# Nanobody against the protease Prp: swaps at the Phe99 strand

The surface covered by this nanobody is mostly one edge of the target: a strand running from Ile96 to Glu102, the loop after it (Lys103 to Gln107), and parts of a neighbouring strand around Gln3, Arg5 and Gln7. Phe99 and Ile101 offer greasy surface, Lys97 brings positive charge, and Glu89, on a nearby helix, brings negative charge. The target is the ribosomal processing cysteine protease Prp from a member of the Spirochaetota, possibly one domain of it.

Every structure and outcome on this page is a prediction model's view of the interface, not a laboratory result. Residues are numbered sequentially along each chain, not by an antibody scheme.

Target sequence: MIQIRIQTKRNEFVLEVEGHAGLGKKGEDILCASVSGMVQMLELGLLALAGLSEKNIEKKDGFLKLHCFFNQESDVLLKTFILSAKVLERQNPEKIKVFQIEKTVKQ

Starting nanobody, the first baseline: QVQLVESGGGLVQAGGSLRLSCAASGFKIKIYDMYWYRQAPGKEREWVAAISKDSDSTEYADSVKGRFTISRDNAKNTVYLQMNSLKPEDTAVYYCYVSQEGSYWGQGTQVTVSA

Backbone model:
Amino acid sequence: MIQIRIQTKRNEFVLEVEGHAGLGKKGEDILCASVSGMVQMLELGLLALAGLSEKNIEKKDGFLKLHCFFNQESDVLLKTFILSAKVLERQNPEKIKVFQIEKTVKQ
Amino acid sequence: QVQLVESGGGLVQAGGSLRLSCAASGFKIKIYDMYWYRQAPGKEREWVAAISKDSDSTEYADSVKGRFTISRDNAKNTVYLQMNSLKPEDTAVYYCYVSQEGSYWGQGTQVTVSA
């Protein structure tokens, strides 16, 4: 099971991705590779373009956690990642789970 | 159509417990992430707890972790929030929430914790 958890606040977000390297059964290697590619693209974009610091990244085999402030660049990068992740979740509901939490809501 | 109705709020002394319920109608909670939020006077509505679809995962705000437990009963189409070791700062209106093709909130239930 690949788990993608997103927690957002007004000015910051935390992303956790788990199970995207080598945890799958037969035929899941393509899904793991797809998610790993998406995570790598997001991480690189946040580091190079959105001001993410390496000290705010925890990374090990099949696990990534990062904490990033929202700006114009990181907002677009995160939204694009979530859109892509949700497409994969809809296509593979028993293998990928996306779990989003918005910590404050005006209502 | 979609309705969420919270109940179980009330006045309780610090250190006490309450169990909130959120009865849902017009959809099956089994296939949606379900959430509890709270709003104290003059503050933004803040997230308290979440339970994933199929009940595989739960998450809690740091301020309630270890004291509150979210759960669901899919057969009764109801979400619960067990609140233990209550503090005056837990005083708020508590809201049940689901995101589908729109945002749906309950009317809220008042929880008041006296010192």

In the starting model, CDR1 and CDR2 lay over the Phe99 strand. Tyr35 hydrogen-bonded to the backbone of the target's Gln100, while Ala50, Ser52, Ser57 and Glu59 all touched Phe99. Framework residues held the far end: Tyr37 and Trp105 packed against Val105, and Trp47 and Arg45 made backbone-to-backbone hydrogen bonds with Lys103 and Val105.

## Aspartate 33 to phenylalanine

Asp33, in CDR1, packed against the target's Phe99. This mutant replaced its small, charged side chain with a large aromatic one.

The predicted change in binding was a large decrease, so the baseline stayed as it was. The model could not settle on a placement for the mutant, leaving no new contacts to read. The likely problem was bulk: a phenylalanine ring needs much more room than an aspartate.

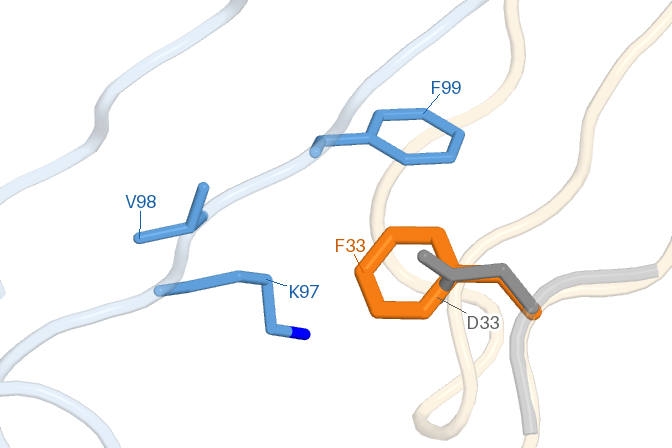
Aspartate 33 to phenylalanine, with the old side chain in gray, the new one in orange and the target's Lys97, Val98 and Phe99 in blue, laid onto the baseline pose. Only one of the repeated predictions is pictured each time, with dashes for its possible hydrogen bonds; a bond that most other predictions lack is treated as absent in the text.

## Alanine 50 to asparagine, lysine 53 to arginine, glutamate 59 to glutamine

All three positions are in CDR2. Ala50 and Glu59 packed against the target's Phe99 and Ile101. Lys53 formed a salt bridge with Glu89, and its backbone hydrogen-bonded to Lys97.

Were the binder to take on these swaps together, the expected result would be a severe loss of binding. The baseline was kept. No dependable pose emerged, and the three effects cannot be separated. One plausible contributor was asparagine 50, which put a polar group where a small nonpolar one had faced greasy residues.

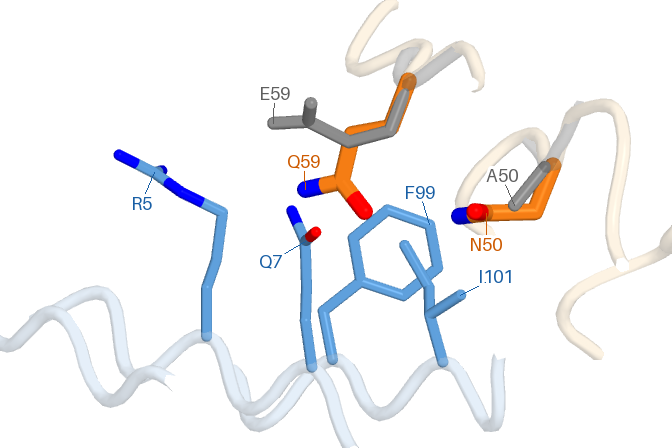
Glutamate 59 to glutamine and alanine 50 to asparagine beside the target's Arg5, Gln7, Phe99 and Ile101, laid onto the baseline pose.

## Isoleucine 51 to lysine, serine 55 to glycine, serine 57 to isoleucine

These swaps also fell in CDR2. Ile51 only grazed the target's Phe99, Ser55 had no lasting contact, and Ser57 packed against Phe99.

Predicted binding after the three swaps was stronger, and all three were carried into the new baseline. Isoleucine 57 now reached Gln3 and Lys97 as well as Phe99, while lysine 51 and glycine 55 gained nothing visible. Arg45's packing on Gln107 and Lys53's salt bridge with Glu89 disappeared. The larger nonpolar side chain at 57 probably suited Phe99, though the swaps were not tested apart.

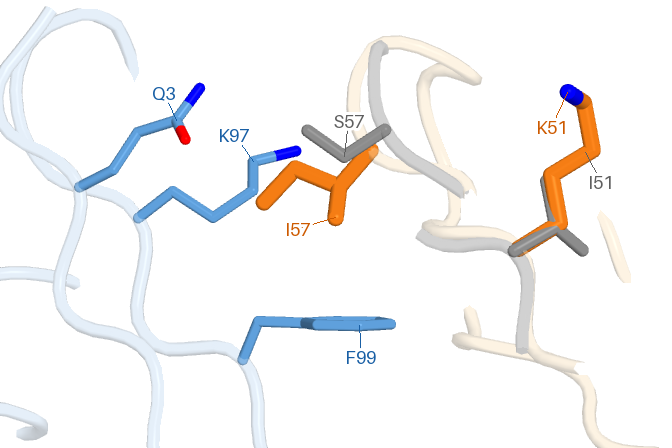
Serine 57 to isoleucine and isoleucine 51 to lysine beside the target's Gln3, Lys97 and Phe99.

## Tyrosine 35 to serine

Tyr35, in CDR1, hydrogen-bonded to the backbone of the target's Gln100 and packed on Ile101. Serine kept a hydroxyl but removed the ring.

With the baseline as reference, predicted affinity decreased sharply, and the swap was dropped. The mutant had no reliable pose. Serine was probably too small to replace the ring's contact with Ile101.

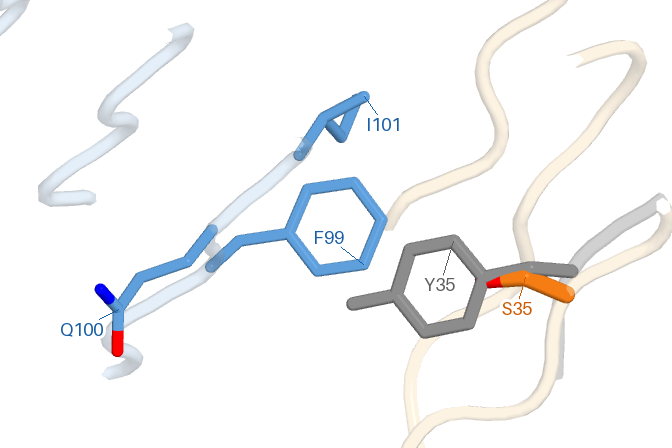
Tyrosine 35 to serine beside the target's Phe99, Gln100 and Ile101.

## Aspartate 54 to tyrosine

Asp54, in CDR2, formed a salt bridge with the target's Lys97. Tyrosine exchanged that charge for an aromatic ring.

Predicted engagement of the target by this mutant waned, and aspartate 54 stayed. Tyrosine 54 did pack against Lys97. Elsewhere, Tyr35 gained packing on Gln100, Tyr37 on Glu102, and Lys53 regained its salt bridge with Glu89. Losing the charge pair with Lys97 may have outweighed these gains.

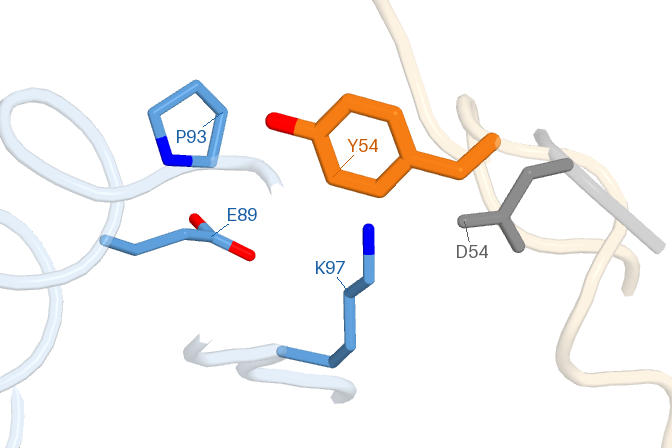
Aspartate 54 to tyrosine beside the target's Glu89, Pro93 and Lys97.

## Serine 103 to asparagine

Ser103, in CDR3, had no steady contact with the target. Asparagine is somewhat larger but also polar and uncharged.

The predicted change in binding was roughly none, and the baseline kept its serine. Asparagine 103 touched nothing either. Ile57 picked up packing on Arg5, with no visible link to the swap. A position this far from the target probably has little direct influence.

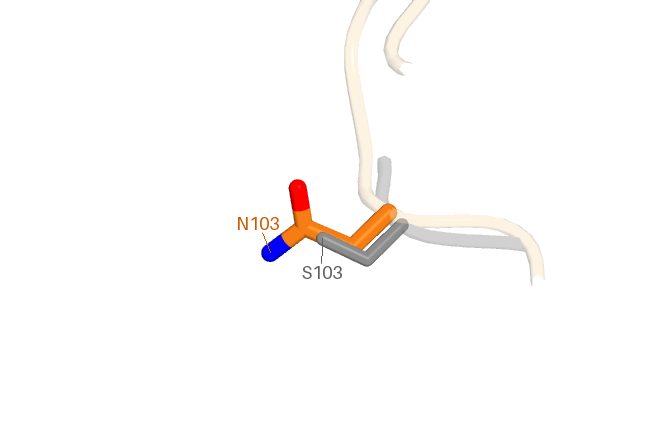
Serine 103 to asparagine, with no target residue close enough to be drawn.

## Lysine 53 to serine

In this baseline Lys53, in CDR2, made only loose contact with the target's Glu89 and Lys97. Serine is shorter and carries no charge.

Were the binder to take on this swap, the expected result would be an improvement in binding, so serine 53 joined the baseline. It hydrogen-bonded to Lys97. Asp33 gained a salt bridge with Lys97 as Asp54 lost its own, Tyr35 packed on Gln100, and Ile57 reached Arg5. Removing a positive charge from beside Lys97 probably eased repulsion.

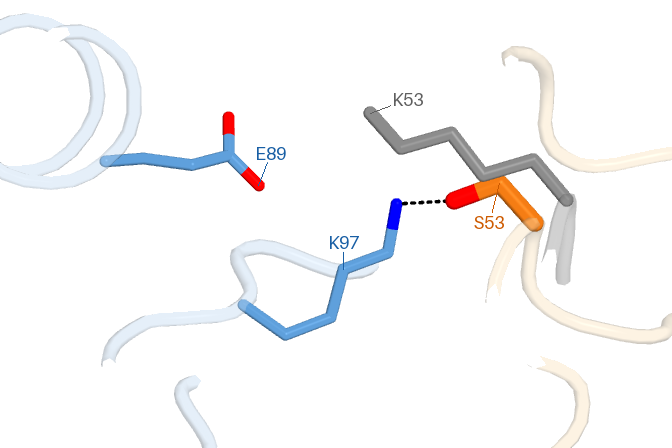
Lysine 53 to serine beside the target's Glu89 and Lys97.

## Isoleucine 31 to tyrosine, aspartate 54 to tyrosine, serine 99 to glutamate

Ile31 in CDR1 and Ser99 in CDR3 had no steady contacts. Asp54, no longer bridged to Lys97, just brushed the target's Met1. The swap at 54 was the one tried earlier, now with serine at 53.

Predicted binding with all three swaps was stronger, and all three entered the baseline. Tyrosine 54 packed on Met1, Glu94, Ile96 and Lys97, and hydrogen-bonded to Glu89 and to the backbone of Ile96. Tyrosine 31 and glutamate 99 still touched nothing. Ile57 again packed on Lys97, and Glu59 on Phe99. At 54, an aromatic ring with a hydroxyl could serve both greasy and polar neighbours, and this time there was no salt bridge to give up. The mutant alone could not show how much each swap contributed.

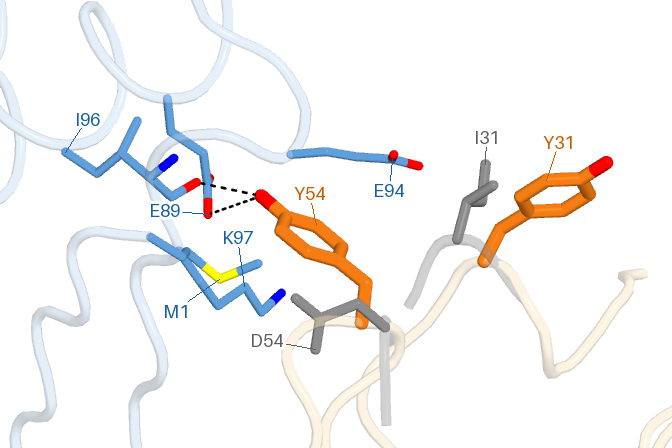
Aspartate 54 to tyrosine and isoleucine 31 to tyrosine, with the target's Met1, Glu89, Glu94, Ile96 and Lys97.

## Tyrosine 54 to phenylalanine

This swap removed only the hydroxyl from Tyr54, the CDR2 residue packed among the target's Met1, Glu94, Ile96 and Lys97 and hydrogen-bonded to Glu89 and the Ile96 backbone.

Predicted affinity decreased relative to the baseline, which kept its tyrosine. Phenylalanine 54 held all the packing and added some on Glu89, but both hydrogen bonds were gone. Their loss is the likely reason.

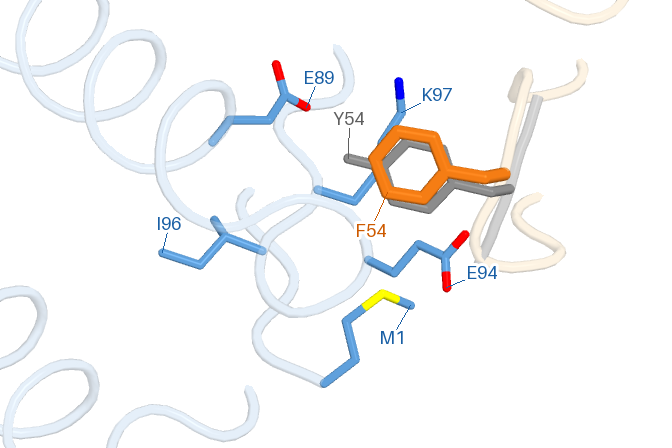
Tyrosine 54 to phenylalanine beside the target's Met1, Glu89, Glu94, Ile96 and Lys97.

## Aspartate 33 to glutamate

Asp33 now formed a salt bridge with the target's Lys97 and packed on Phe99. Glutamate has the same charge on a slightly longer side chain.

Predicted engagement of the target waned severely, and aspartate 33 was retained. The model gave no trustworthy placement. Since the charge was unchanged, the extra length was probably at fault.

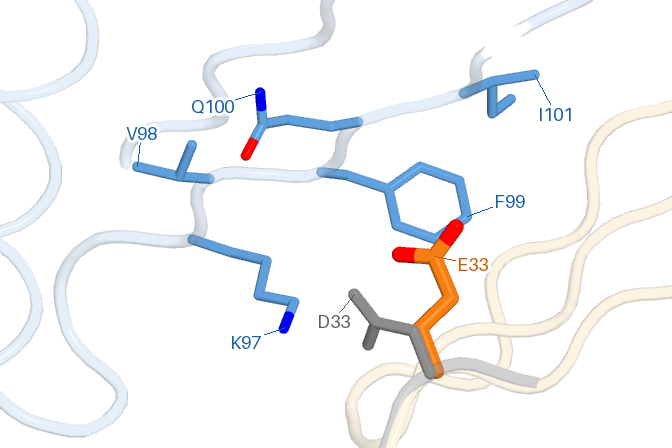
Aspartate 33 to glutamate beside the target's Lys97, Val98, Phe99, Gln100 and Ile101, laid onto the baseline pose.

## Tyrosine 35 to phenylalanine

Tyr35 hydrogen-bonded to the backbone of the target's Gln100 and packed on Gln100 and Ile101. Phenylalanine kept the ring without the hydroxyl.

The predicted change in binding was close to none, and the baseline kept its tyrosine. Phenylalanine 35 still packed on Ile101 but lost its contacts with Gln100, and Glu59 lost its packing on Phe99. The ring probably mattered more here than the hydroxyl.

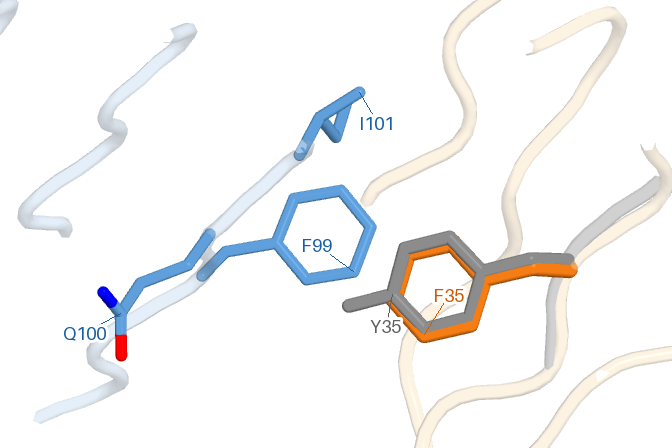
Tyrosine 35 to phenylalanine beside the target's Phe99, Gln100 and Ile101.

## Tyrosine 54 to glutamate

Here Tyr54, with its broad packing and two hydrogen bonds, gave way to a negatively charged side chain.

Were the binder to take on this swap, a loss of binding would be expected, so tyrosine 54 remained. Glutamate 54 had no steady contact, and Ile57 lost its packing on Lys97. Repulsion from the target's Glu89 and Glu94 probably contributed.

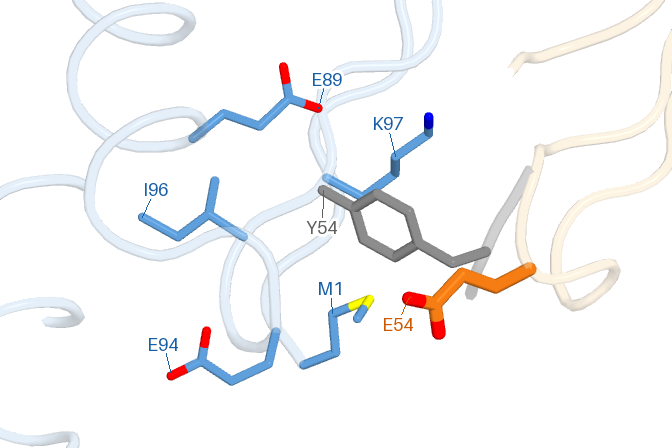
Tyrosine 54 to glutamate beside the target's Met1, Glu89, Glu94, Ile96 and Lys97.

## Aspartate 33 to glutamate, tyrosine 35 to phenylalanine, isoleucine 57 to histidine

Asp33 bridged to the target's Lys97, Tyr35 held Gln100 and Ile101, and Ile57 packed on Gln3, Lys97 and Phe99.

Predicted binding after the three swaps was far weaker, and none was adopted. No firm pose was found. Glutamate 33 had been similarly damaging alone, while phenylalanine 35 had been nearly neutral, so the first could account for the result. The effect of histidine 57 stayed unknown.

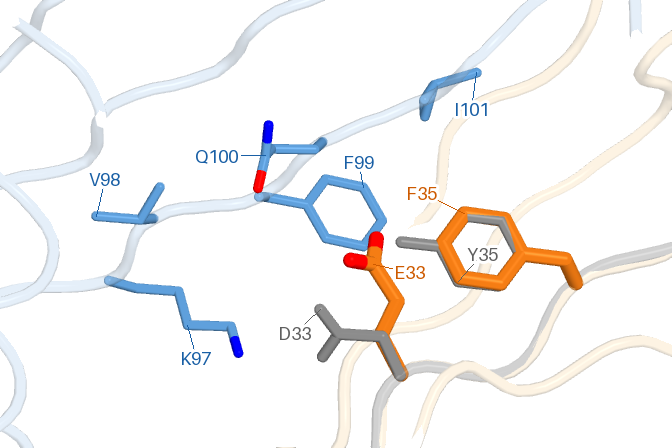
Aspartate 33 to glutamate and tyrosine 35 to phenylalanine, with the target's Lys97, Val98, Phe99, Gln100 and Ile101, laid onto the baseline pose.

## Tyrosine 35 to leucine, alanine 50 to methionine, glutamate 59 to isoleucine

Tyr35 held the target's Gln100 and Ile101, and Ala50 packed on Phe99 and Ile101. Glu59 packed on the same pair and formed a salt bridge with Arg5, despite the like charge of Glu16 nearby.

With the baseline as reference, predicted affinity decreased greatly, and the baseline stood. Leucine 35 made no steady contact, methionine 50 kept only Phe99, and isoleucine 59 packed on Arg5, Phe99 and Ile101 without a salt bridge. Asp33 lost its packing on Phe99, and Tyr54 both hydrogen bonds. Losing the aromatic ring at 35 and the charge at 59 may both have hurt, but the shares are unknown.

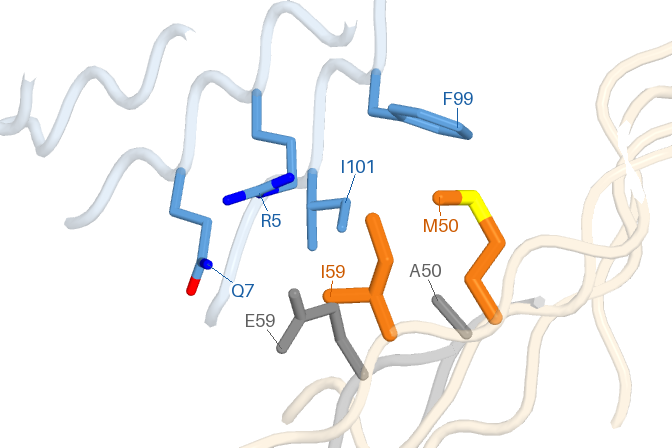
Glutamate 59 to isoleucine and alanine 50 to methionine beside the target's Arg5, Gln7, Phe99 and Ile101.

## Tyrosine 54 to leucine

Leucine replaced Tyr54's ring and hydroxyl with a smaller, purely nonpolar side chain.

Predicted engagement of the target by this mutant waned, and tyrosine 54 was kept. Leucine 54 only skimmed Met1. It probably lacked both the reach and the polar group to replace tyrosine's contacts.

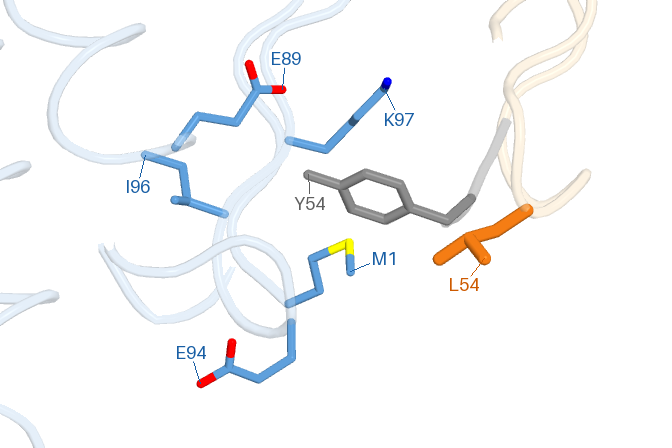
Tyrosine 54 to leucine beside the target's Met1, Glu89, Glu94, Ile96 and Lys97.

## Aspartate 33 to glutamate, serine 52 to threonine, glycine 55 to phenylalanine

Asp33 bridged to the target's Lys97, Ser52 packed on Phe99, and Gly55 lay near Met1 and Gln3 with only slight contact.

The predicted change in binding was a large decrease, and the baseline was unchanged. The model offered no clear pose. Glutamate 33 had already been as damaging alone, so the other two swaps could not be judged.

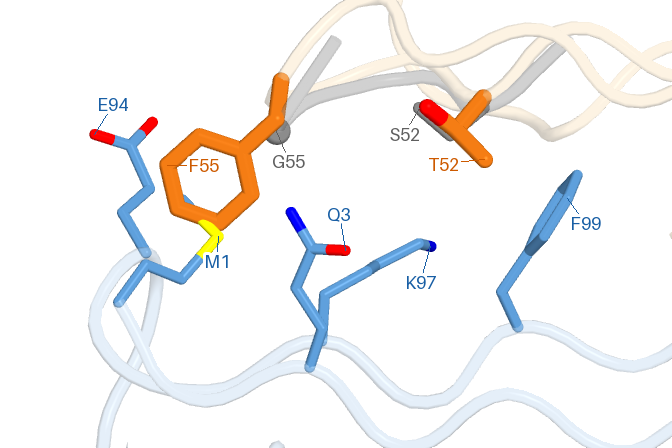
Glycine 55 to phenylalanine and serine 52 to threonine, with the target's Met1, Gln3, Glu94, Lys97 and Phe99, laid onto the baseline pose.

## Tyrosine 35 to histidine, tyrosine 54 to phenylalanine, isoleucine 57 to tyrosine

Tyr35 held the target's Gln100 and Ile101, Tyr54 had its packing and two hydrogen bonds, and Ile57 packed on Gln3, Lys97 and Phe99.

Were the binder to take on all three, a heavy loss of binding would be expected, and none was kept. Histidine 35 and phenylalanine 54 kept only faint contacts. Tyrosine 57 packed on Arg5 and Phe99, and Glu59 lost Phe99. Phenylalanine 54 alone had cost less, so histidine 35, tyrosine 57 or the combination probably added to the damage.

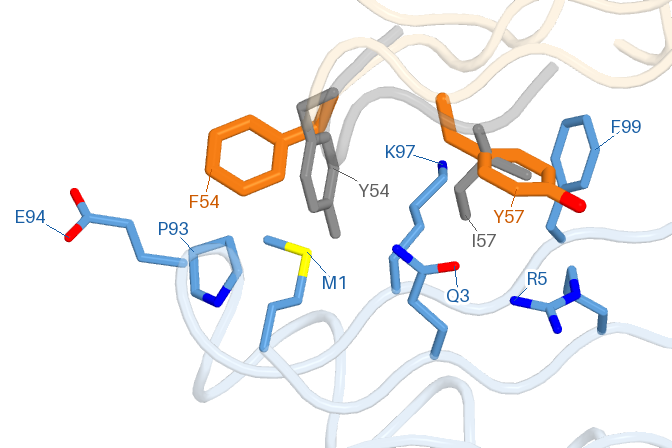
Tyrosine 54 to phenylalanine and isoleucine 57 to tyrosine, with the target's Met1, Gln3, Arg5, Pro93, Glu94, Lys97 and Phe99.

## Tyrosine 35 to serine, tyrosine 54 to methionine, glutamate 59 to aspartate

Tyr35 and Tyr54 had the contacts already described, and Glu59 bridged to the target's Arg5 while packing on Phe99 and Ile101.

Predicted binding after these swaps was far weaker, and the baseline stood. The pose was too uncertain to interpret. Serine 35 had brought a similarly large loss alone in an earlier baseline, so it may explain much of this one.

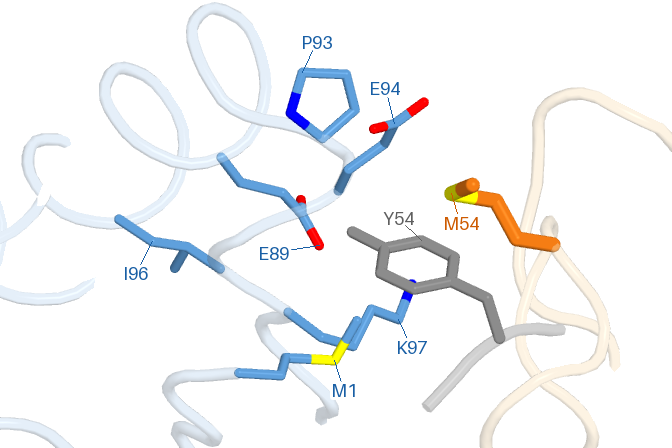
Tyrosine 54 to methionine beside the target's Met1, Glu89, Pro93, Glu94, Ile96 and Lys97.

## Tyrosine 35 to histidine, serine 52 to tyrosine, glutamate 59 to glutamine

Tyr35 held the target's Gln100 and Ile101, Ser52 packed on Phe99, and Glu59 bridged to Arg5.

Predicted affinity decreased greatly against the baseline, which was left unchanged. Again the model reached no credible pose. Glutamine 59 removed the charge that paired with Arg5, and tyrosine 52 added bulk near Phe99. Either could have contributed, as could histidine 35.

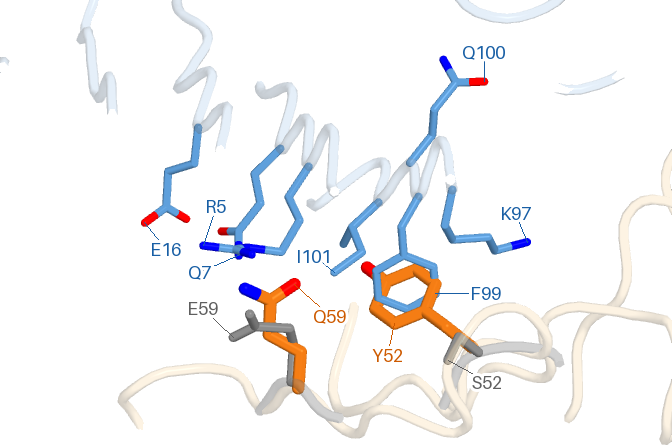
Glutamate 59 to glutamine and serine 52 to tyrosine, with the target's Arg5, Gln7, Glu16, Lys97, Phe99, Gln100 and Ile101, laid onto the baseline pose.

## The best design

The best design was the baseline set by tyrosine 31, tyrosine 54 and glutamate 99. It also carried lysine 51, serine 53, glycine 55 and isoleucine 57, and was predicted to bind far better than the starting nanobody.

Final nanobody: QVQLVESGGGLVQAGGSLRLSCAASGFKIKYYDMYWYRQAPGKEREWVAAKSSYGDITEYADSVKGRFTISRDNAKNTVYLQMNSLKPEDTAVYYCYVEQEGSYWGQGTQVTVSA

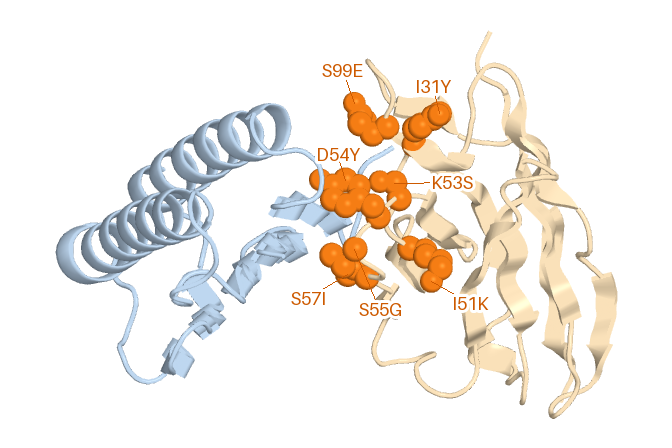
The whole final complex, with the target in pale blue, the nanobody in pale orange and the side chains that differ from the start as orange spheres.

## What this target wants from a binder

The predictions favored a close fit along the Phe99 strand. At 33, aspartate did best: it paired with the target's Lys97, and neither phenylalanine nor the slightly longer glutamate was tolerated. At 35, an aromatic ring against Ile101 seemed to be the main need. Phenylalanine nearly matched tyrosine and serine failed, while leucine and histidine appeared only in losing combinations.

Position 54 depended on its surroundings. Tyrosine lost to aspartate while lysine was at 53, but it was part of a gain once serine was there. From then on, phenylalanine, leucine and glutamate were each worse alone, which favored a ring and a hydroxyl together near Met1, Glu89 and Ile96. At 53, small and uncharged beat lysine beside Lys97.

Other lessons are less certain. Isoleucine 57 arrived with two other swaps, and its packing on Phe99 makes a nonpolar side chain there a reasonable choice. Keeping alanine at 50, serine at 52 and glutamate at 59 looks prudent, since every mutant that changed them did far worse, but always alongside other swaps. The framework contacts with Lys103, Val105 and Glu102 were never tested directly.

What to avoid, on these predictions, is extra length or bulk at 33, loss of the ring at 35, and negative charge at 54 near Glu89 and Glu94. Swaps at positions that do not touch the target, such as 103, promised little.